Student: What part of plasmid stabilization protein, a bacterial protein, does this nanobody cover? Here are the two sequences.
Target sequence: MILKNVGSVPQTPIYLPEARNAVKKLPPAIKPSVKHGIERFINHPFDGKELVDELSSFRSIAIGKYRIIYMIIEKQRLIEIYFIGHRRDVYMSFKELLEKINKSPF
Starting nanobody: QVKLEESGGGLVQAGGSLRLSCAASERLTALARMAWFRQAPGAEREFVAVILLLGGKTYYADSVKGRFTISRDNAKVTVYLQMNNLKREDTAVYFCAVREGTITGGGVESFDYWGQGTQVTVSS

Computed backbone of the complex, before any changes:
């Protein structure tokens, strides 16, 4: 209910495997700016846009043409980065990932 | 490392009920799933039920559908298995397991963390 201001304390985000892999595959010309953008947003994690519908548990932040999909874990003061991709297809690709995860018991 | 602790096992008469609990030592990511498996003496470990933490979707082995219900608490660190109308063939050690990975596939071998198990014995 009551939101706490936790954005003033820097913290290292946790990258899920798909997000970590996406960072590795970023074009070399873009990779430094995306990494710097992530370092800056972790100080202000509530500035990201809250997503809707099946993505309503997540937020996104824009860094140029790229989008970072993440979740804030307030109790533990953690940021979990779930997906990174070009704005053109990031949300569709993440929805497809969630659908695959939900299709089977494993 | 995530540690899992099962409780609630015991001896019960056929037709009876038990509720198992599994507590995780720390928060799991939204893409994790928690499951129950069981192993009868001399048998291979078999899948019982699983709950996907994001969205709460559940799956059951055919042998327990309609009798067992998997659920979780609001904090998402404890999972329950409500077992109704128990039968002698339900006698087994029940294990809690967690798959923390975000990559799909892999079957039962993809579960990363396992509890030590709790015995369920169904008598006549």
């Amino acid at each position: 209910m009551i939101l706490k201001n936790v954005g003033s304390v820097p913290q290292t985000p946790i990258y899920l495997p798909e997000a970590r892999n996406a960072v590795k595959k970023l074009p070399p010309a873009i990779k430094p700016s995306v990494k710097h953008g992530i370092e800056r947003f972790i100080n202000h994690p509530f500035d990201g846009k809250e997503l809707v519908d099946e993505l309503s548990s997540f937020r996104s932040i824009a860094i140029g043409k790229y989008r970072i999909i993440y979740m804030i874990i307030e109790k533990q003061r953690l940021i979990e980065i779930y997906f990174i991709g070009h704005r053109r297809d990031v949300y569709m690709s993440f929805k497809e990932l969630l659908e695959k995860i939900n299709k089977s018991p494993f | 490392q995530v540690k899992l602790e099962e409780s609630g096992g015991g001896l019960v008469q056929a037709g009876g009920s038990l509720r198992l609990s599994c507590a995780a030592s720390e928060r799991l990511t939204a893409l994790a799933r928690m499951a129950w498996f069981r192993q009868a003496p001399g048998a291979e470990r078999e899948f019982v039920a699983v709950i996907l933490l994001l969205g709460g979707k559940t799956y059951y082995a055919d042998s327990v559908k309609g009798r067992f219900t998997i659920s979780r608490d609001n904090a998402k660190v404890t999972v329950y298995l409500q077992m109704n109308n128990l039968k002698r063939e339900d006698t087994a050690v029940y294990f809690c397991a967690v798959r923390e990975g975000t990559i799909t596939g892999g079957g039962v071998e993809s579960f990363d963390y396992w509890g030590q198990g709790t015995q369920v014995t169904v008598s006549s």

Tutor: It covers a mostly greasy surface. Target L16, Y82, L98 and I101 form hydrophobic ground, E18 and E80 add negative charge, and the tail from N102 to F106 offers backbone for hydrogen bonds. The binder's R27 pairs with E80, L31 and L52 sit on the greasy part, and R33 and Y59 bond to the tail's backbone. Numbering simply runs along each chain. The structures are modelled too, and "better" or "worse" here reflects computed interface predictions, not measured affinity.

Student: I'm worried L54Y + G107S might wreck binding. L54 is in CDR2, G107 in CDR3. Should I be?

Tutor: Yes, binding is predicted to worsen, so the reference stays. L54 packs on target F58 and L98, while G107 only grazes F106. The model can't place the variant reliably, so its new contacts are unknown. Perhaps tyrosine's bulk and polar hydroxyl suit that greasy spot less well than leucine.

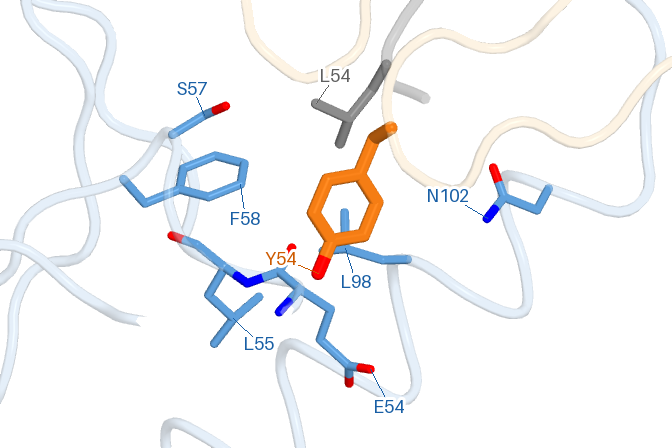
Close-up of L54Y near target F58 and L98, with the old side chain gray, the new one orange and the target's residues blue. Only one of the repeated predictions is pictured each time, with dashes for its possible hydrogen bonds; the text follows the consensus of the predictions, so the two can differ.

Student: Does L31R + V108T weaken or strengthen binding to the target?

Tutor: It weakens it, by a large predicted margin, and the reference is kept. CDR1's L31 sits on target L16, Y82 and I101, and CDR3's V108 rests on F106. The variant has no dependable pose. A likely problem is arginine's charge replacing a greasy side chain on hydrophobic ground.

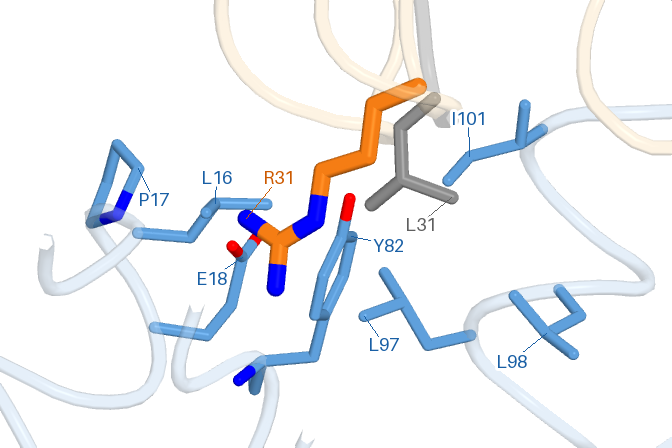
Close-up of L31R, the variant laid onto the earlier design's pose, near target L16, Y82 and I101.

Student: Is L31F + V50W an upgrade over the reference? Both stay hydrophobic.

Tutor: No, it's a steep predicted downgrade, and it isn't carried forward. L31 has the same three neighbors, and V50 in CDR2 packs on target P105. Again the variant's pose is unreliable. Being greasy may not be enough: both replacements are larger, and the extra bulk may not fit.

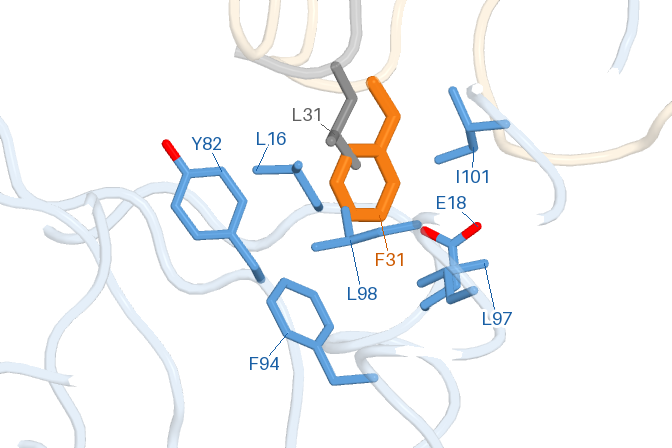
Close-up of L31F near target L16, Y82 and I101.

Student: Is binding gained or reduced with T29Y + I103V?

Tutor: Reduced, and heavily, according to the prediction; the reference stands. T29 in CDR1 packs on target E80, while I103 in CDR3 has no steady contact. With no trustworthy pose, the contacts don't explain the loss, though tyrosine is far bulkier than threonine.

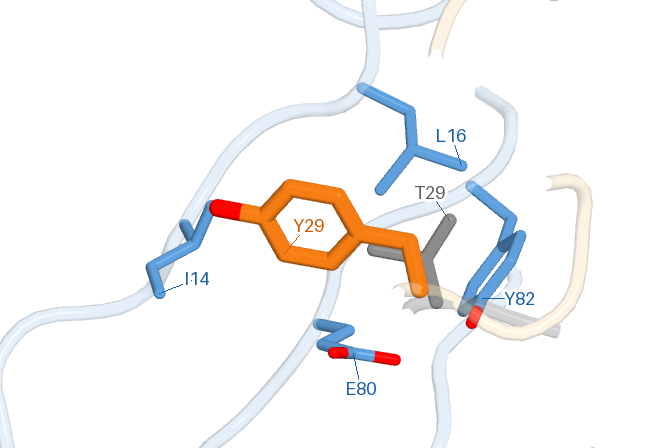
Close-up of T29Y near target L16, E80 and Y82.

Student: Could L52W + V108M boost the binder's affinity for the target?

Tutor: No, it likely reduces it greatly, so we stay with the reference. L52 in CDR2 packs on target I101 and N102, and V108 on F106. The variant can't be placed with confidence. Tryptophan's size is a plausible culprit, but the two substitutions can't be separated.

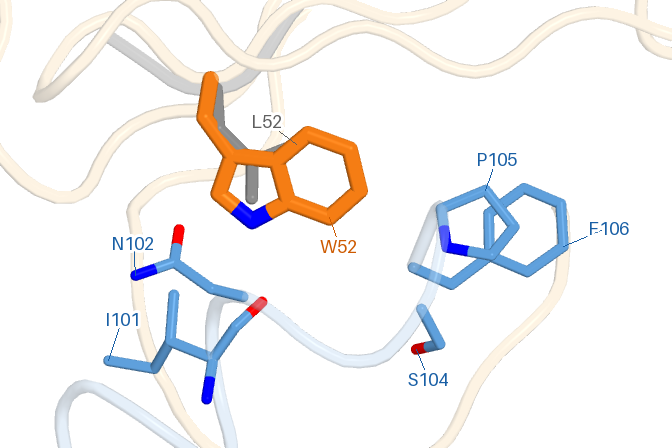
Close-up of L52W, the variant laid onto the earlier design's pose, near target I101 and N102.

Student: I'm worried A30G + L52Y might wreck binding. Should I be?

Tutor: Yes, a large loss is predicted, and the reference doesn't change. A30 in CDR1 packs on target M71 and Y82, and its backbone hydrogen-bonds to Y82. L52 covers I101 and N102. The new pose is too uncertain to read. Glycine has no side chain to pack with, and it is more flexible, which may loosen this stretch.

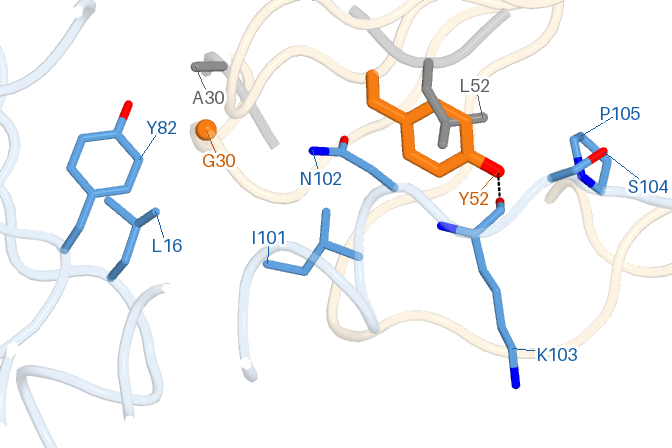
Close-up of A30G and L52Y near target Y82, I101 and N102.

Student: Does T29N + Y59F weaken or strengthen binding?

Tutor: It is predicted to strengthen it, and this design becomes the reference. N29 now packs on target L16 instead of E80. In CDR2, Y59 had hydrogen-bonded to the backbone of N102, K103 and S104; F59 gives that up and packs on K103, S104 and P105. An aromatic ring without the hydroxyl may be enough here. R33 also loses its contacts with F106, so the gain isn't a simple matter of more contacts, and the pair shares the credit.

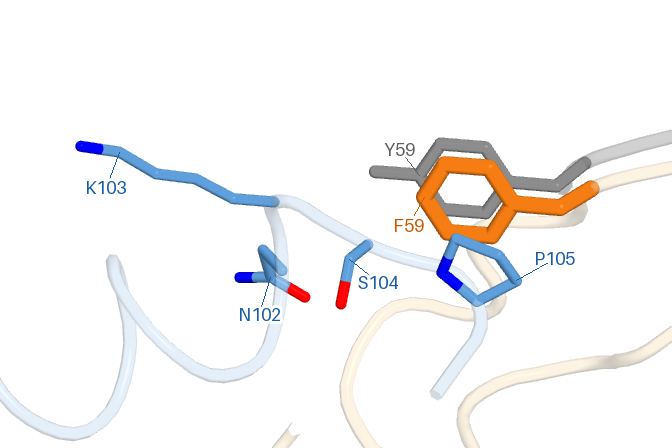
Close-up of Y59F near target K103, S104 and P105.

Student: From that new reference, is N29Y + L52K an upgrade?

Tutor: No, it's a large downgrade by prediction, and N29 and L52 remain. Y29 packs on target I14 and E80 rather than L16. K52 gains hydrogen bonds to the backbone of I101, N102 and S104, yet R33 loses its own to I101, S104 and P105. One reading is that the new lysine competes with R33 for the same stretch of tail.

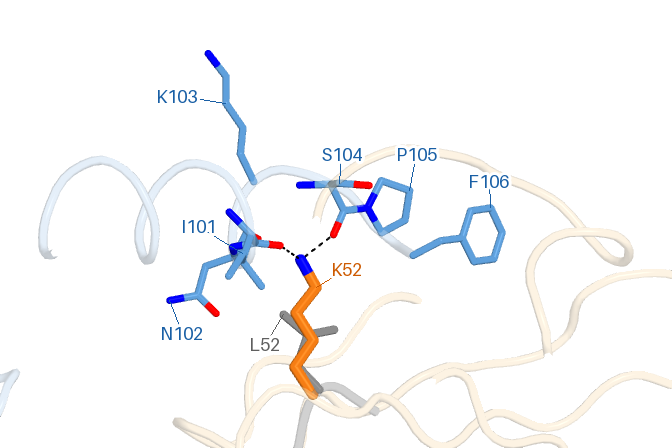
Close-up of L52K near target I101, N102 and S104.

Student: Is binding gained or reduced with R27F + N29Y?

Tutor: Reduced, with a large predicted drop; the reference holds. R27 packs on target I73 and forms a salt bridge with E80. F27 packs on Q76 instead. Y29 touches I14 and L16 and bonds to Y15's backbone, but these additions don't rescue the design. Losing the charge pair with E80 probably hurts.

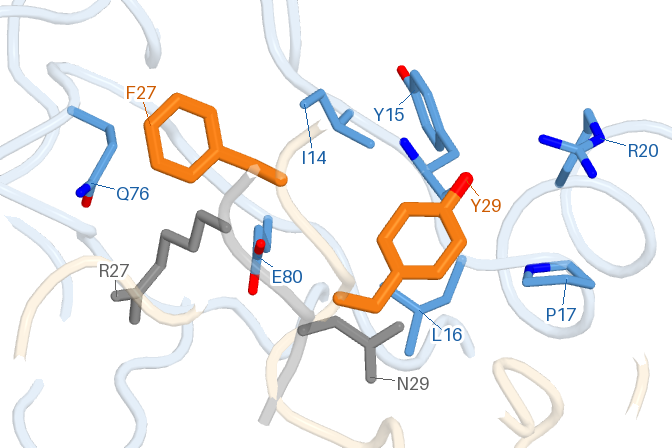
Close-up of R27F and N29Y near target Y15, L16, Q76 and E80.

Student: Could R27K + T104V boost affinity? Lysine at least keeps the positive charge.

Tutor: No, it likely lowers it, though not as drastically, and the reference is retained. K27 makes no steady contact, so both E80 and I73 are lost. V104, in CDR3, only grazes I101. The whole pose shifts, and N29 loses L16. Charge alone doesn't seem to replace arginine here, though the shift blurs the cause.

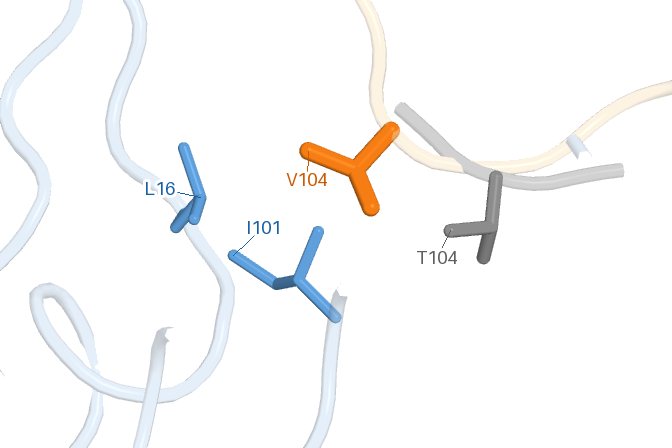
Close-up of T104V, with the old binder laid onto the new pose, near target L16 and I101.

Student: I'm worried L54V + G105S might wreck binding. Should I be?

Tutor: Somewhat: binding is predicted to worsen, and the reference stays put. V54 keeps target L98 but loses F58, as might be expected of a shorter side chain. In CDR3, G105 had a backbone-to-backbone hydrogen bond with F106, and S105 has no steady contact. Either loss could matter.

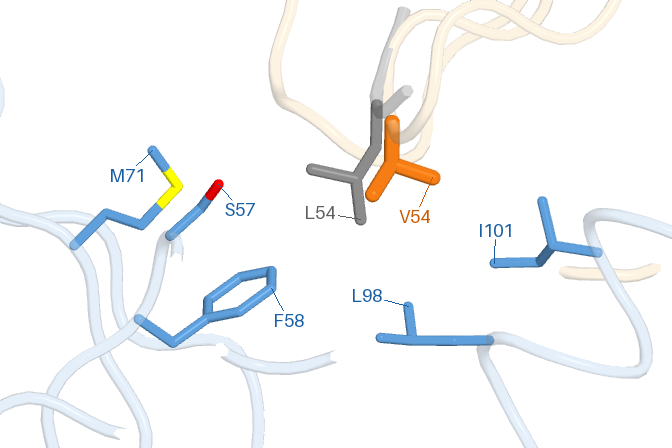
Close-up of L54V near target F58 and L98.

Student: Does L31V + L52F weaken or strengthen binding?

Tutor: It weakens it severely in the prediction, so neither is adopted. V31 holds on to target Y82 but drops L16 and I101, plausibly because valine is smaller. F52 packs on I101 and N102, so contact there isn't lacking. R33 also loses its bond to S104's backbone.

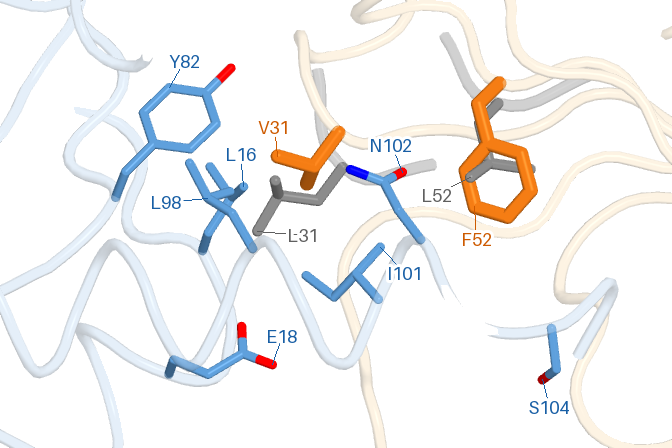
Close-up of L31V and L52F near target L16, Y82, I101 and N102.

Student: Is R33K + I103T an upgrade over the reference?

Tutor: Yes, it's a predicted upgrade, and both substitutions are carried forward. R33 hydrogen-bonds to the backbone of target I101, S104 and P105; K33 does so to I101, S104 and F106, and packs on I101. Lysine is also long and positively charged, so it can plausibly do the same job. Position 103 has no steady contact before or after, and the contacts don't show clearly why the pair does better.

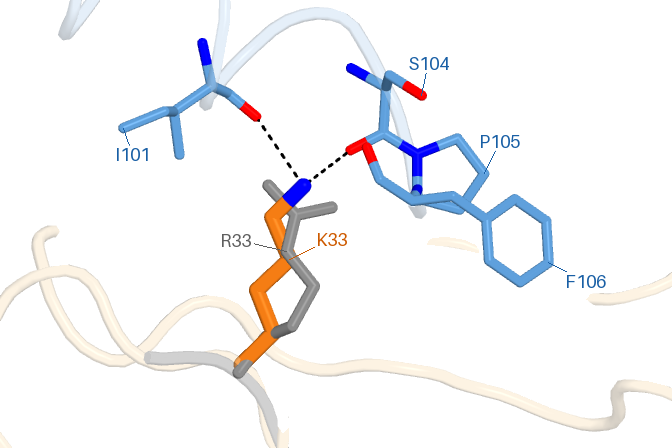
Close-up of R33K near target I101, S104, P105 and F106.

Student: Is binding gained or reduced with R27Q + F59Y, which brings back the original tyrosine?

Tutor: Reduced, the prediction says, and F59 and R27 stay in the reference. Y59 regains hydrogen bonds to the backbone of target N102 and K103. Meanwhile Q27 packs on Q76 and loses I73 and the salt bridge with E80. Uncharged glutamine can't replace that bridge, which may outweigh the regained bonds.

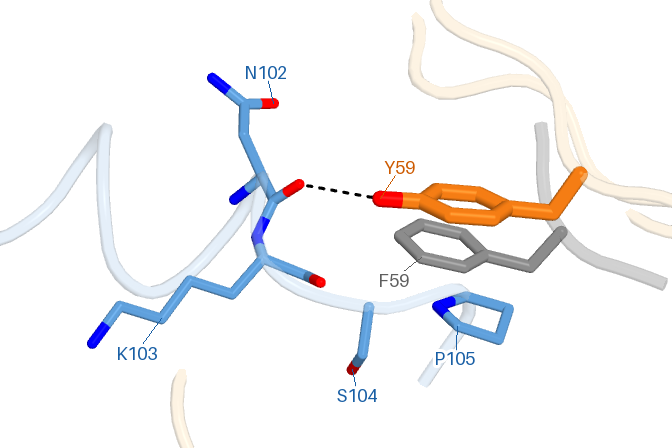
Close-up of F59Y near target N102, K103, S104 and P105.

Student: Could A30F + K33L boost affinity?

Tutor: No, it likely cuts it sharply, and the reference is unchanged. A30 is a small residue against target Y82, and K33 bonds to the tail's backbone. The variant has no reliable pose. Leucine's side chain can't hydrogen-bond, so those bonds would probably be lost, while phenylalanine adds bulk at position 30.

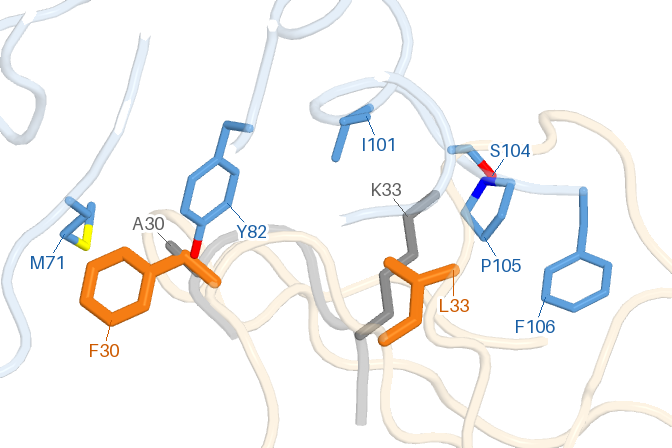
Close-up of A30F and K33L near target Y82, I101, S104 and F106.

Student: I'm worried R27D + L52Y might wreck binding. Should I be?

Tutor: Yes, a large loss is predicted, and we keep the reference. D27 would put a negative charge where R27 had paired with target E80, so repulsion is a fair guess. L52 packs on I101 and N102, and where Y52 would go is unclear.

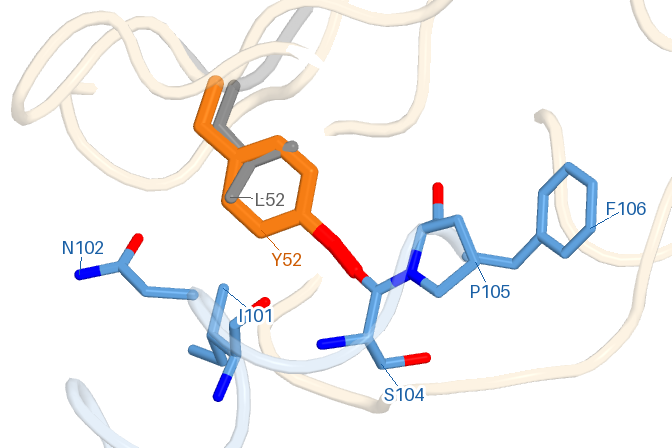
Close-up of L52Y near target I101 and N102.

Student: Does L52T + G101D weaken or strengthen binding?

Tutor: It is expected to strengthen it, and this design becomes the reference. T52 still packs on target I101 and adds a hydrogen bond to N102, which fits a small side chain that is partly greasy and partly polar. In CDR3, G101 had no steady contact, whereas D101 packs on P17. T103 also reaches P17, and R99 bonds to F106's backbone. K57 loses its bond to N102's backbone. The two substitutions share the credit.

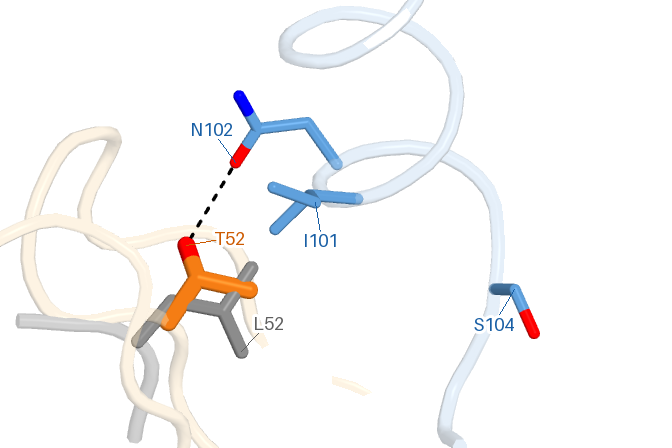
Close-up of L52T near target I101, N102 and S104.

Student: Is R27N + L31V an upgrade over that?

Tutor: No, it's a major downgrade by prediction, and the reference remains. N27 merely grazes target Q76, losing I73 and E80. V31 still packs on Y82 and I101, so the lost salt bridge looks the likelier problem. N29 also loses L16, and R99 its bond to F106.

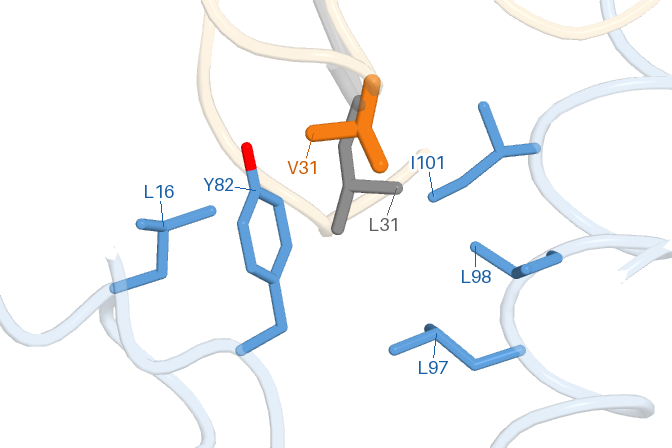
Close-up of L31V near target L16, Y82 and I101.

Student: Is binding gained or reduced with K33V + T103V?

Tutor: Reduced, by a wide predicted margin, so K33 and T103 stay. V33 can't make K33's hydrogen bonds to the backbone of target I101, S104 and F106, and barely meets I101 and P105. V103 loses P17 and E18. The missing bonds at 33 are a reasonable explanation, though not an isolated one.

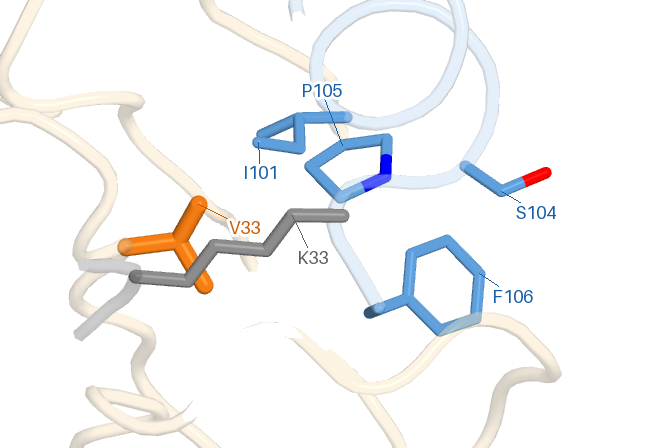
Close-up of K33V near target I101, S104, P105 and F106.

Student: So which design comes out best overall?

Tutor: The one carrying T29N, L52T, Y59F, R33K, G101D and I103T, predicted to be far better than the start.
Best design: QVKLEESGGGLVQAGGSLRLSCAASERLNALAKMAWFRQAPGAEREFVAVITLLGGKTFYADSVKGRFTISRDNAKVTVYLQMNNLKREDTAVYFCAVREDTTTGGGVESFDYWGQGTQVTVSS

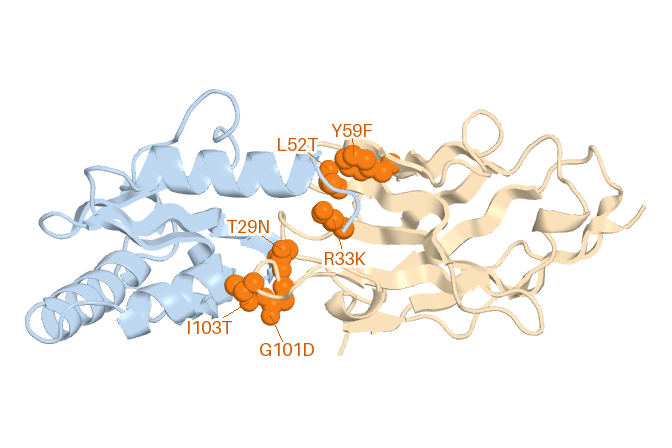
The whole complex, target pale blue and binder pale orange, with the side chains that differ from the start as orange spheres.

Student: What does this target want from a binder?

Tutor: The predictions favor arginine at 27, to pair with target E80: lysine, glutamine, asparagine, aspartate and phenylalanine all came in losing pairs. They favor leucine at 31 and 54 for the greasy ground around Y82, I101, F58 and L98, and a small alanine at 30. Position 33 wants a long, positively charged side chain that bonds to the tail's backbone; leucine and valine fared badly.

At 52, threonine beats leucine as part of a pair, while bulky aromatics and lysine lose. At 59, phenylalanine is favored over tyrosine, and at 29, asparagine over tyrosine. In CDR3, D101 and T103 suit the area around P17 and E18. Avoid charge on the greasy patch, extra bulk at 29 to 31, and trading R27 for new contacts elsewhere. Since every design changed two positions at once, treat each preference as a strong hint, not proof.